# Mutating a minibinder against glucokinase

The target is glucokinase from an unclassified Candidatus Hydrogenedentes bacterium.

Target sequence: MNHQKKSLMAVEIGGTKLQAVLGLSDGTILERRRGQVNPEAGAEGILRWMREQCGELLALASAKEAVQAIGVGFGGPVESSTGRVLVSHQIEGWQNAPLKHCFEEWFHLPVAVANDANAAGWAEYCCGAGRGTRTFVYMNIGSGIGGALIVDGKLYDGQGLGACEIGHTWVPDWTSAQPGAADKLENLCSGWAIERRIRGTMLPEPGSPLHVLCDGDAAPLSCPMLAQAAQAGDQAALDEIGHVAEAAAMALGNVVTLLHPERIALGGGVALMGDVLLKPLRSALSARIFAPFNDTVQLVACELEEDVVVVGALLLAGDLL

Starting binder: MNFRTRLNRVAKRLVKLLKKEGKTKEETREGIIERMKIAKGEDLDPLALKKIDQVLDIAWKQF

Predicted structure:
Amino acid sequence: MNHQKKSLMAVEIGGTKLQAVLGLSDGTILERRRGQVNPEAGAEGILRWMREQCGELLALASAKEAVQAIGVGFGGPVESSTGRVLVSHQIEGWQNAPLKHCFEEWFHLPVAVANDANAAGWAEYCCGAGRGTRTFVYMNIGSGIGGALIVDGKLYDGQGLGACEIGHTWVPDWTSAQPGAADKLENLCSGWAIERRIRGTMLPEPGSPLHVLCDGDAAPLSCPMLAQAAQAGDQAALDEIGHVAEAAAMALGNVVTLLHPERIALGGGVALMGDVLLKPLRSALSARIFAPFNDTVQLVACELEEDVVVVGALLLAGDLL
Amino acid sequence: MNFRTRLNRVAKRLVKLLKKEGKTKEETREGIIERMKIAKGEDLDPLALKKIDQVLDIAWKQF
């Protein structure tokens, strides 16, 4: 706490990716174990992997400096007071799982459990793009869309079940045959949604940058390919990214109007498109700012990339001490 | 691209390709439906199917 960094452990439980780390209370990672979710093994398989890897990390650490707490970032909604997982639609066996209690029984250490986007947002607030703010919004655009809200320097958790679920807000659906249709932002603008759309109907023109990248085969089309084609001036790629930016700006415009954050940081794999996404997004958002709030809100890229969830989990573990 | 522009693009390209390969109009319709389902990630609603039929009729006469 004072001048000495504390030894901590953290885990990330994603939909497809698992991590366990040994680290410090300042977010520094010292050792890392990576794994993949086996959907057929369900929550039980994930818990077995975590128990094994965390046990090995504790054994590695005990000869030098004792681990003092554990942080867990979970890809799904968590009840903050109990550390219980509410549900996972991707992996069987998580409904009402007592995740905090499991780690406490296994390792006899204090445990903090948070939603992965909340952990990531906390990391960016403490160590990244949110430094120096009091009211800060984190938005992750990856395989799904998540968010986190910091108010007065504190991670906001609603009634204890989470908040800032930006991916579940509704925006006009430009892809629908139905006039006036709307859908959740996540269903239109997540990396999976974008990739389904471009694989199904983009049909790159022969000779276009996108056609060159995929060698005429739409099946492997990806968000990085889309971004690269857009950087090369591919008009179909620019149009696709423009629609994504417009939809995201509608959601973020409402966030600005309701919450008035000093800064919004954009992260996740889709946000790695950089300026081909950020520039049209800033422009579309600026057009939607409540006029008295002009020039009071920054939209920036996140600073902590793939480590953001485990860094956030380390910081949350440190807060227990 | 909005739904109509995307559908027109898919229909034109698939009709041009599949008709020259000797595929039937119904086989081409099924191809269009498949591409649109992939993009949406779910089954198409009746209005989308009706618009596919309209656009296919126009494209089929062009090639």

All structures and binding outcomes here are computed predictions, with no affinity measurements behind them.

## Trial 1: A39L and L47I

Problem: What do A39L in binder helix 2 and L47I in helix 3 do?

Solution: Predicted affinity falls sharply, and no reliable complex emerges. Ala39 originally rests against target Arg197 and Thr201, and Leu47 against target Ala177 and Gln178. Extra bulk at 39 or altered branching at 47 could spoil the fit. The starting design remains the current lead.

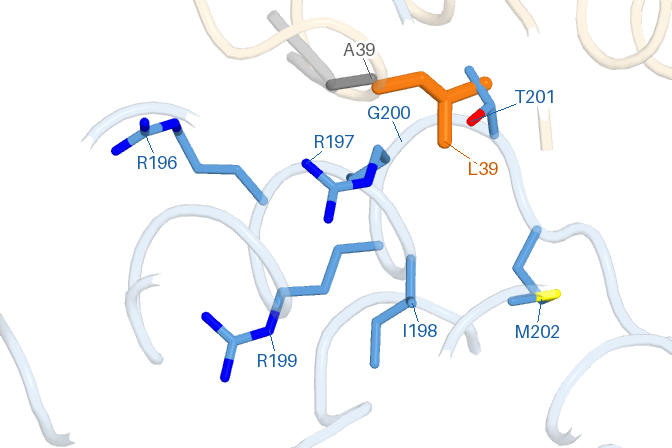
A39L overlaid on the earlier pose near target Arg197 and Thr201, with the old side chain gray, the new one orange and target residues blue. These views use one predicted model apiece and draw its polar contacts as dashes; the description keeps to bonds found in a majority of the models.

## Trial 2: K40S and L47H

Problem: How does the binder fare with K40S in helix 2 and L47H?

Solution: The pair is computed to be strongly unfavorable, leaving no dependable pose. Serine cannot reproduce Lys40's salt bridge with target Asp173, and histidine puts a polar ring where leucine meets target Ala177 and Gln178. Either could be responsible.

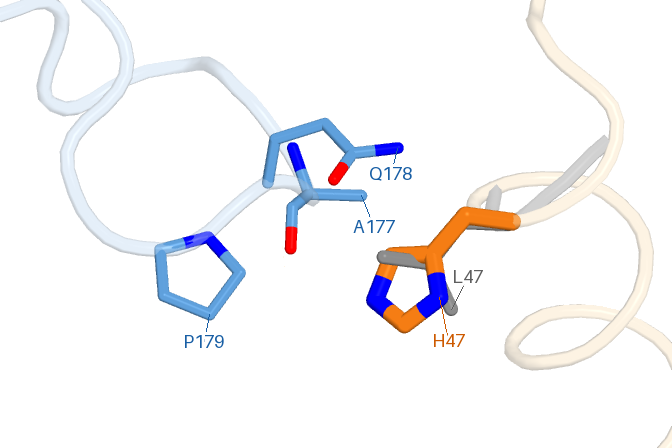
L47H overlaid on the earlier pose beside target Ala177, Gln178 and Pro179.

## Trial 3: R6Y and Q62E

Problem: What follows from R6Y in helix 1 and Q62E in helix 3?

Solution: Predicted affinity rises greatly. Arg6 packs against target Arg197 and Thr201 and hydrogen-bonds to the latter. Tyr6 gives up that bond but touches both residues, plus target Trp174, Thr175 and His243. Binder Arg9 gains a salt bridge with target Asp239, while binder Phe3 loses a backbone hydrogen bond to Trp174.

Position 62 makes no lasting target contact either way, so the ring's broader packing is the likelier cause, though it is not tested alone. Both mutations enter the current lead.

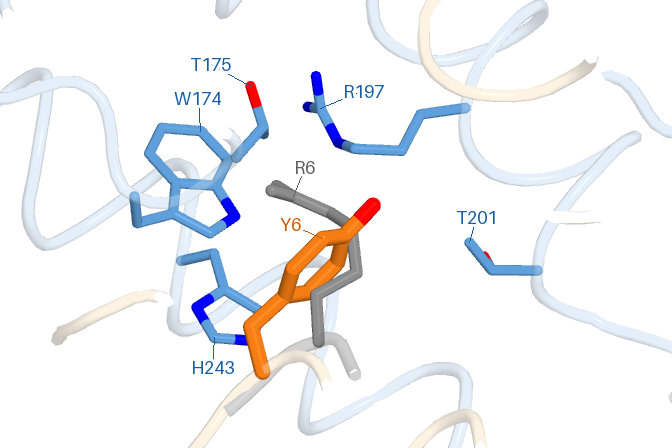
R6Y among target Trp174, Thr175, Arg197, Thr201 and His243, with the old binder overlaid on the new pose.

## Trial 4: A39K and L47M

Problem: Do A39K and L47M improve on the current lead?

Solution: Predicted affinity falls steeply, and the binder cannot be placed with confidence. Ala39 lies against target Arg197 and forms a backbone hydrogen bond with target Arg196. Lysine may be too long here and would bring positive charge near both arginines. Flexible methionine may also replace Leu47 poorly.

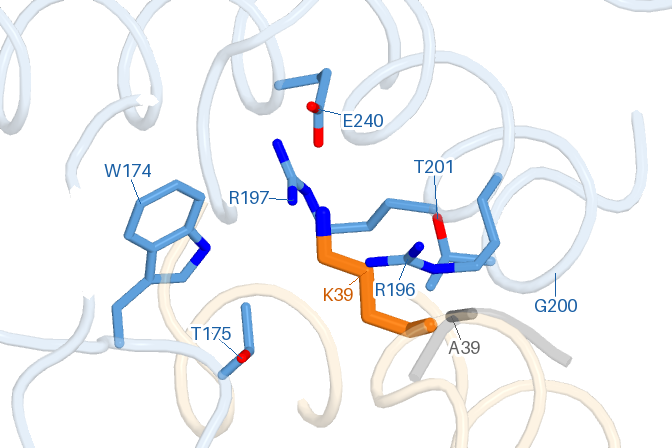
A39K overlaid on the earlier pose near target Arg196, Arg197 and Gly200.

## Trial 5: R35L and K40A

Problem: What happens when helix 2 takes R35L and K40A?

Solution: This combination is computed to be highly unfavorable, with no trustworthy pose. Arg35 hydrogen-bonds to the backbone of target Arg199 and Gly200, while Lys40 pairs with target Asp173 and hydrogen-bonds to Thr175. Neither nonpolar replacement can supply these bonds, which plausibly explains the drop.

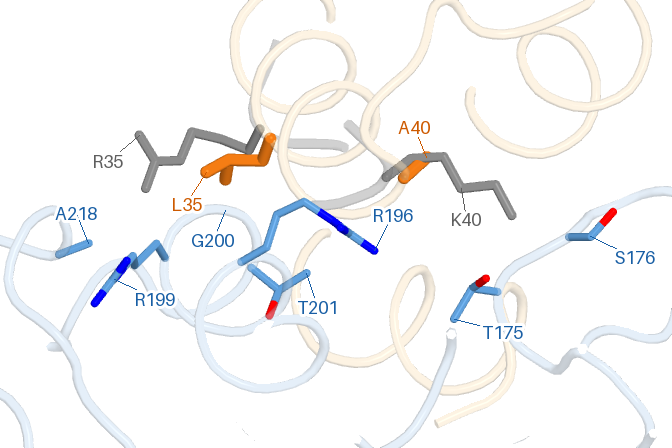
R35L and K40A overlaid on the earlier pose near target Thr175, Arg199 and Gly200.

## Trial 6: R13G and D45Y

Problem: What is the effect of R13G in helix 1 with D45Y in a binder loop?

Solution: A large fall in predicted affinity results. Arg13 hydrogen-bonds to the backbone of target Leu203 and packs against Ala236, whereas glycine only grazes Leu203 and may loosen the helix. Tyr45 loses Asp45's hydrogen bond to target Gln178. Binder Arg9's salt bridge also goes, and new hydrogen bonds from binder Tyr6 apparently fail to compensate.

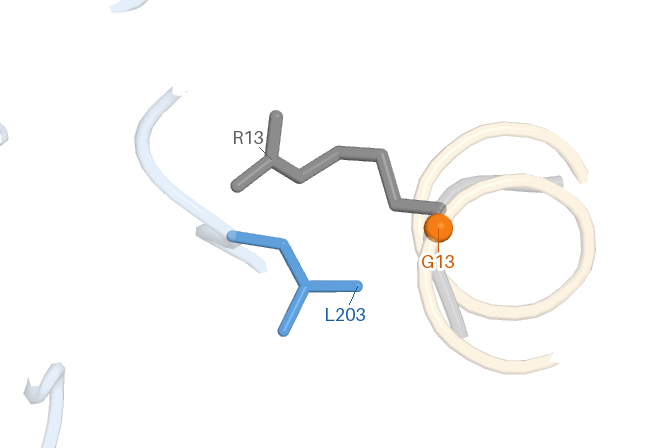
R13G beside target Leu203, with the old binder overlaid on the new pose.

## Trial 7: N2G and L17R

Problem: How do N2G near the binder's N-terminus and L17R in helix 1 compare with the current lead?

Solution: They are computed to be favorable. Arg17 retains leucine's packing on target Leu203 and adds a hydrogen bond to the backbone of Pro204, although binder Lys16 loses its salt bridge with target Glu205. Position 2 only brushes target Trp174 before and after. Arginine's nonpolar stem and bond-donating tip therefore offer the likelier explanation. Both mutations join the current lead.

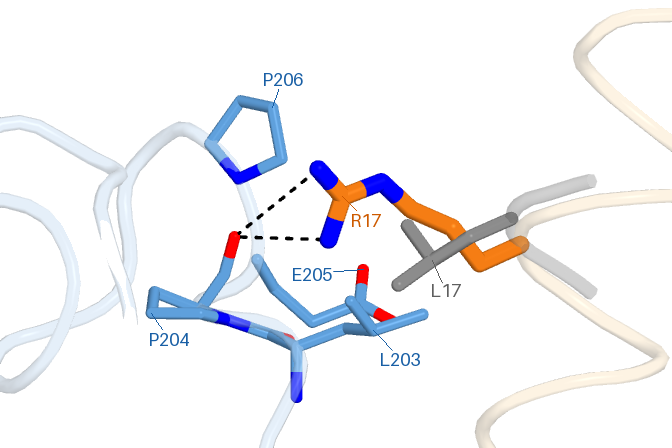
L17R beside target Leu203, Pro204, Glu205 and Pro206.

## Trial 8: F3I and A39W

Problem: What comes of combining F3I in helix 1 with A39W?

Solution: Predicted affinity falls heavily, and the binder shifts. Phe3 covers target Trp174 through Ala177, but Ile3 finds no stable contact. Trp39 keeps only target Gly200, losing Ala39's contacts with Arg196 and Arg197. Binder Tyr6 also loses much of its packing. Removing one ring and forcing another into a tight spot may together displace the binder.

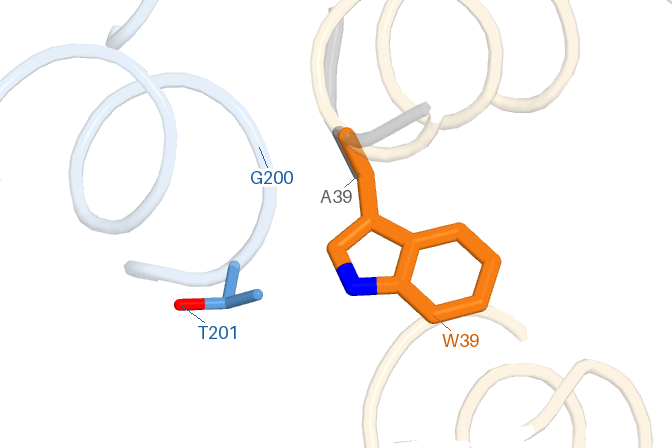
A39W near target Gly200 and Thr201, with the old binder overlaid on the new pose.

## Trial 9: R9N and L47A

Problem: How does the current lead respond to R9N in helix 1 and L47A?

Solution: The change is computed to be unfavorable. Arg9 forms a salt bridge with target Asp239 and a hydrogen bond with His243, while Asn9 scarcely reaches Asp239. Ala47 likewise only skims target Ala177 and Gln178. Shorter side chains probably leave both patches underfilled.

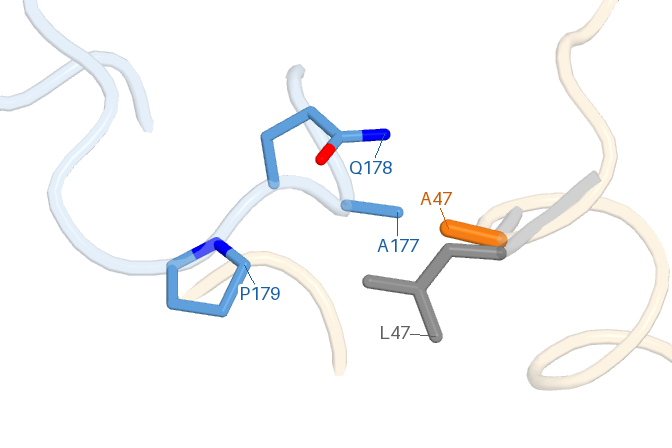
L47A beside target Ala177, Gln178 and Pro179.

## Trial 10: R35K and L47N

Problem: What do R35K and L47N do together?

Solution: Predicted affinity falls by a wide margin. Lys35 keeps the charge but loses the hydrogen bonds to the backbone of target Arg199 and Gly200, resting on Thr201 instead. Asn47 trades packing for a hydrogen bond to the backbone of target Ala177. Binder Tyr6 loses target Arg197 and Thr201. Arginine's forked tip may matter more than its charge.

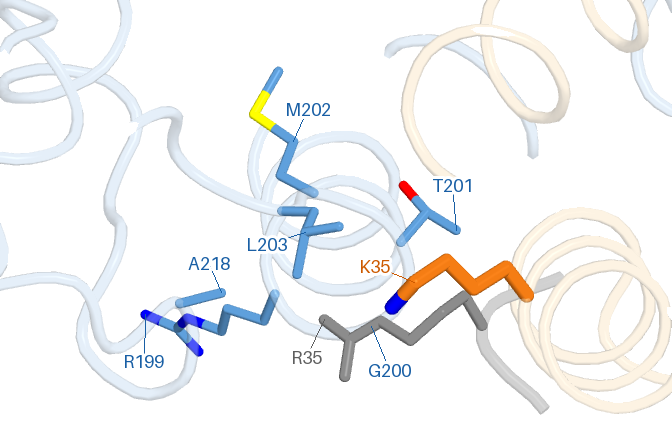
R35K near target Arg199, Gly200 and Thr201.

## Trial 11: F3A and L47K

Problem: Where do F3A and L47K leave the design?

Solution: They are computed to be very unfavorable. Ala3 has no steady hold on the target loop that Phe3 covers, and Lys47 touches target Gln178 but loses Ala177. Binder Arg9 also parts from target Asp239. Reduced hydrophobic cover over this loop is a reasonable explanation.

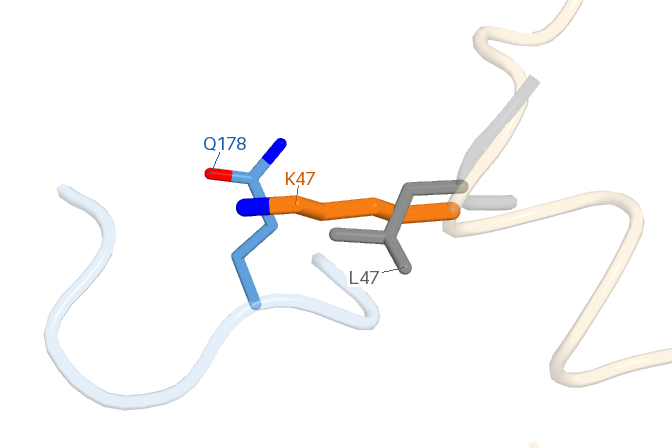
L47K beside target Gln178, with the old binder overlaid on the new pose.

## Trial 12: R9E and K51Q

Problem: What results from R9E with K51Q in helix 3?

Solution: Predicted affinity is essentially unchanged. Glu9 replaces the salt bridge with a like charge near target Asp239, yet still packs there and hydrogen-bonds to His243. Gln51 loses most of Lys51's contact with target Ala177. The contacts do not fully explain this tolerance, but the salt bridge appears dispensable. The current lead stays.

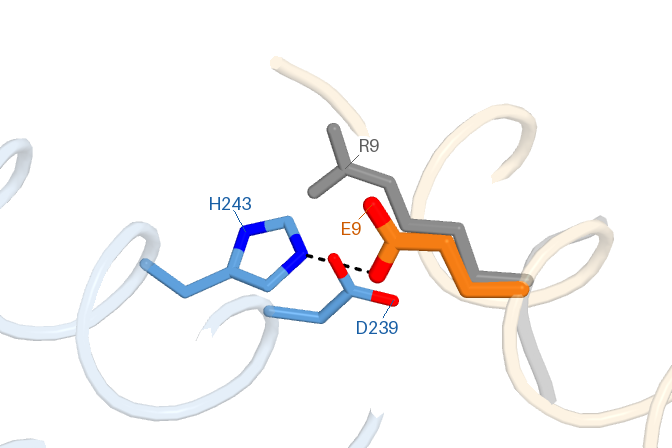
R9E beside target Asp239 and His243.

## Trial 13: F3R and R35Y

Problem: How does the binder fare with F3R and R35Y?

Solution: Predicted affinity falls drastically, and no credible pose remains. The mutations remove both the ring covering target Trp174 through Ala177 and the arginine bonded to the backbone of target Arg199 and Gly200. Each site may need its original chemistry, though the pair cannot separate their effects.

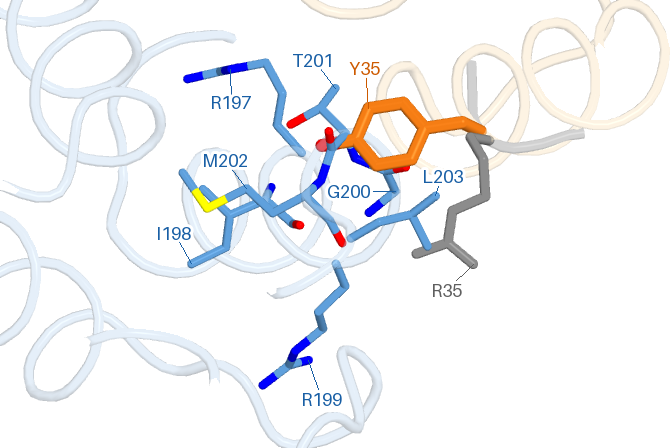
R35Y overlaid on the earlier pose near target Arg199, Gly200 and Thr201.

## Trial 14: R17K and L47N

Problem: What happens when R17K accompanies L47N?

Solution: The pair is computed to be unfavorable. Lys17 still packs on target Leu203 but lacks the hydrogen bond to Pro204. Asn47 touches target Ala177 and hydrogen-bonds to Gln178. The missing bond at 17, the loss of leucine's hydrophobic bulk, or both could account for the decline.

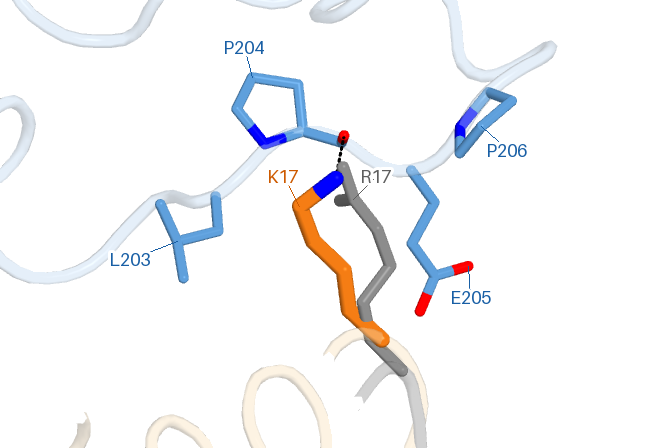
R17K beside target Leu203, Pro204, Glu205 and Pro206.

## The final design

The best design comes from trial 7 and carries N2G, R6Y, L17R and Q62E. Its interface is modelled with confidence, and its predicted affinity is far above that of the start.

Final binder: MGFRTYLNRVAKRLVKRLKKEGKTKEETREGIIERMKIAKGEDLDPLALKKIDQVLDIAWKEF

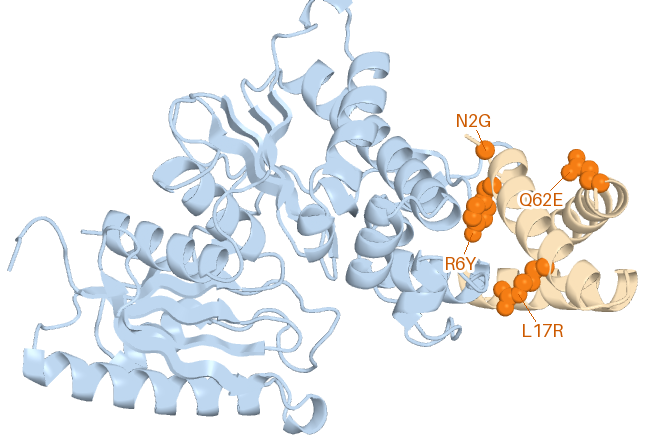
The final complex, with the target pale blue, the binder pale orange and the side chains that differ from the start as orange spheres.

## What this target wants from a binder

Because every trial pairs two mutations, preferences at single positions are inferences.

The predictions favor aromatic rings on binder helix 1: Phe3 over target Trp174 through Ala177, and Tyr6 spanning Trp174, Thr175, Arg197, Thr201 and His243. They also favor arginines that reach the target's backbone, with Arg17 at Pro204 and Arg35 at Arg199 and Gly200.

Elsewhere they support a small residue at binder position 39, Leu47 against target Ala177 and Gln178, and Lys40 opposite target Asp173. Binder Arg13, beside target Ala236 and Asp239, and Asp45, bonded to target Gln178, also seem worth keeping. Position 9 appears to tolerate either charge when it still reaches target His243.

The predictions argue against losing the ring at 3, adding bulk at 39, replacing Leu47, or treating lysine as equivalent to arginine at 17 or 35.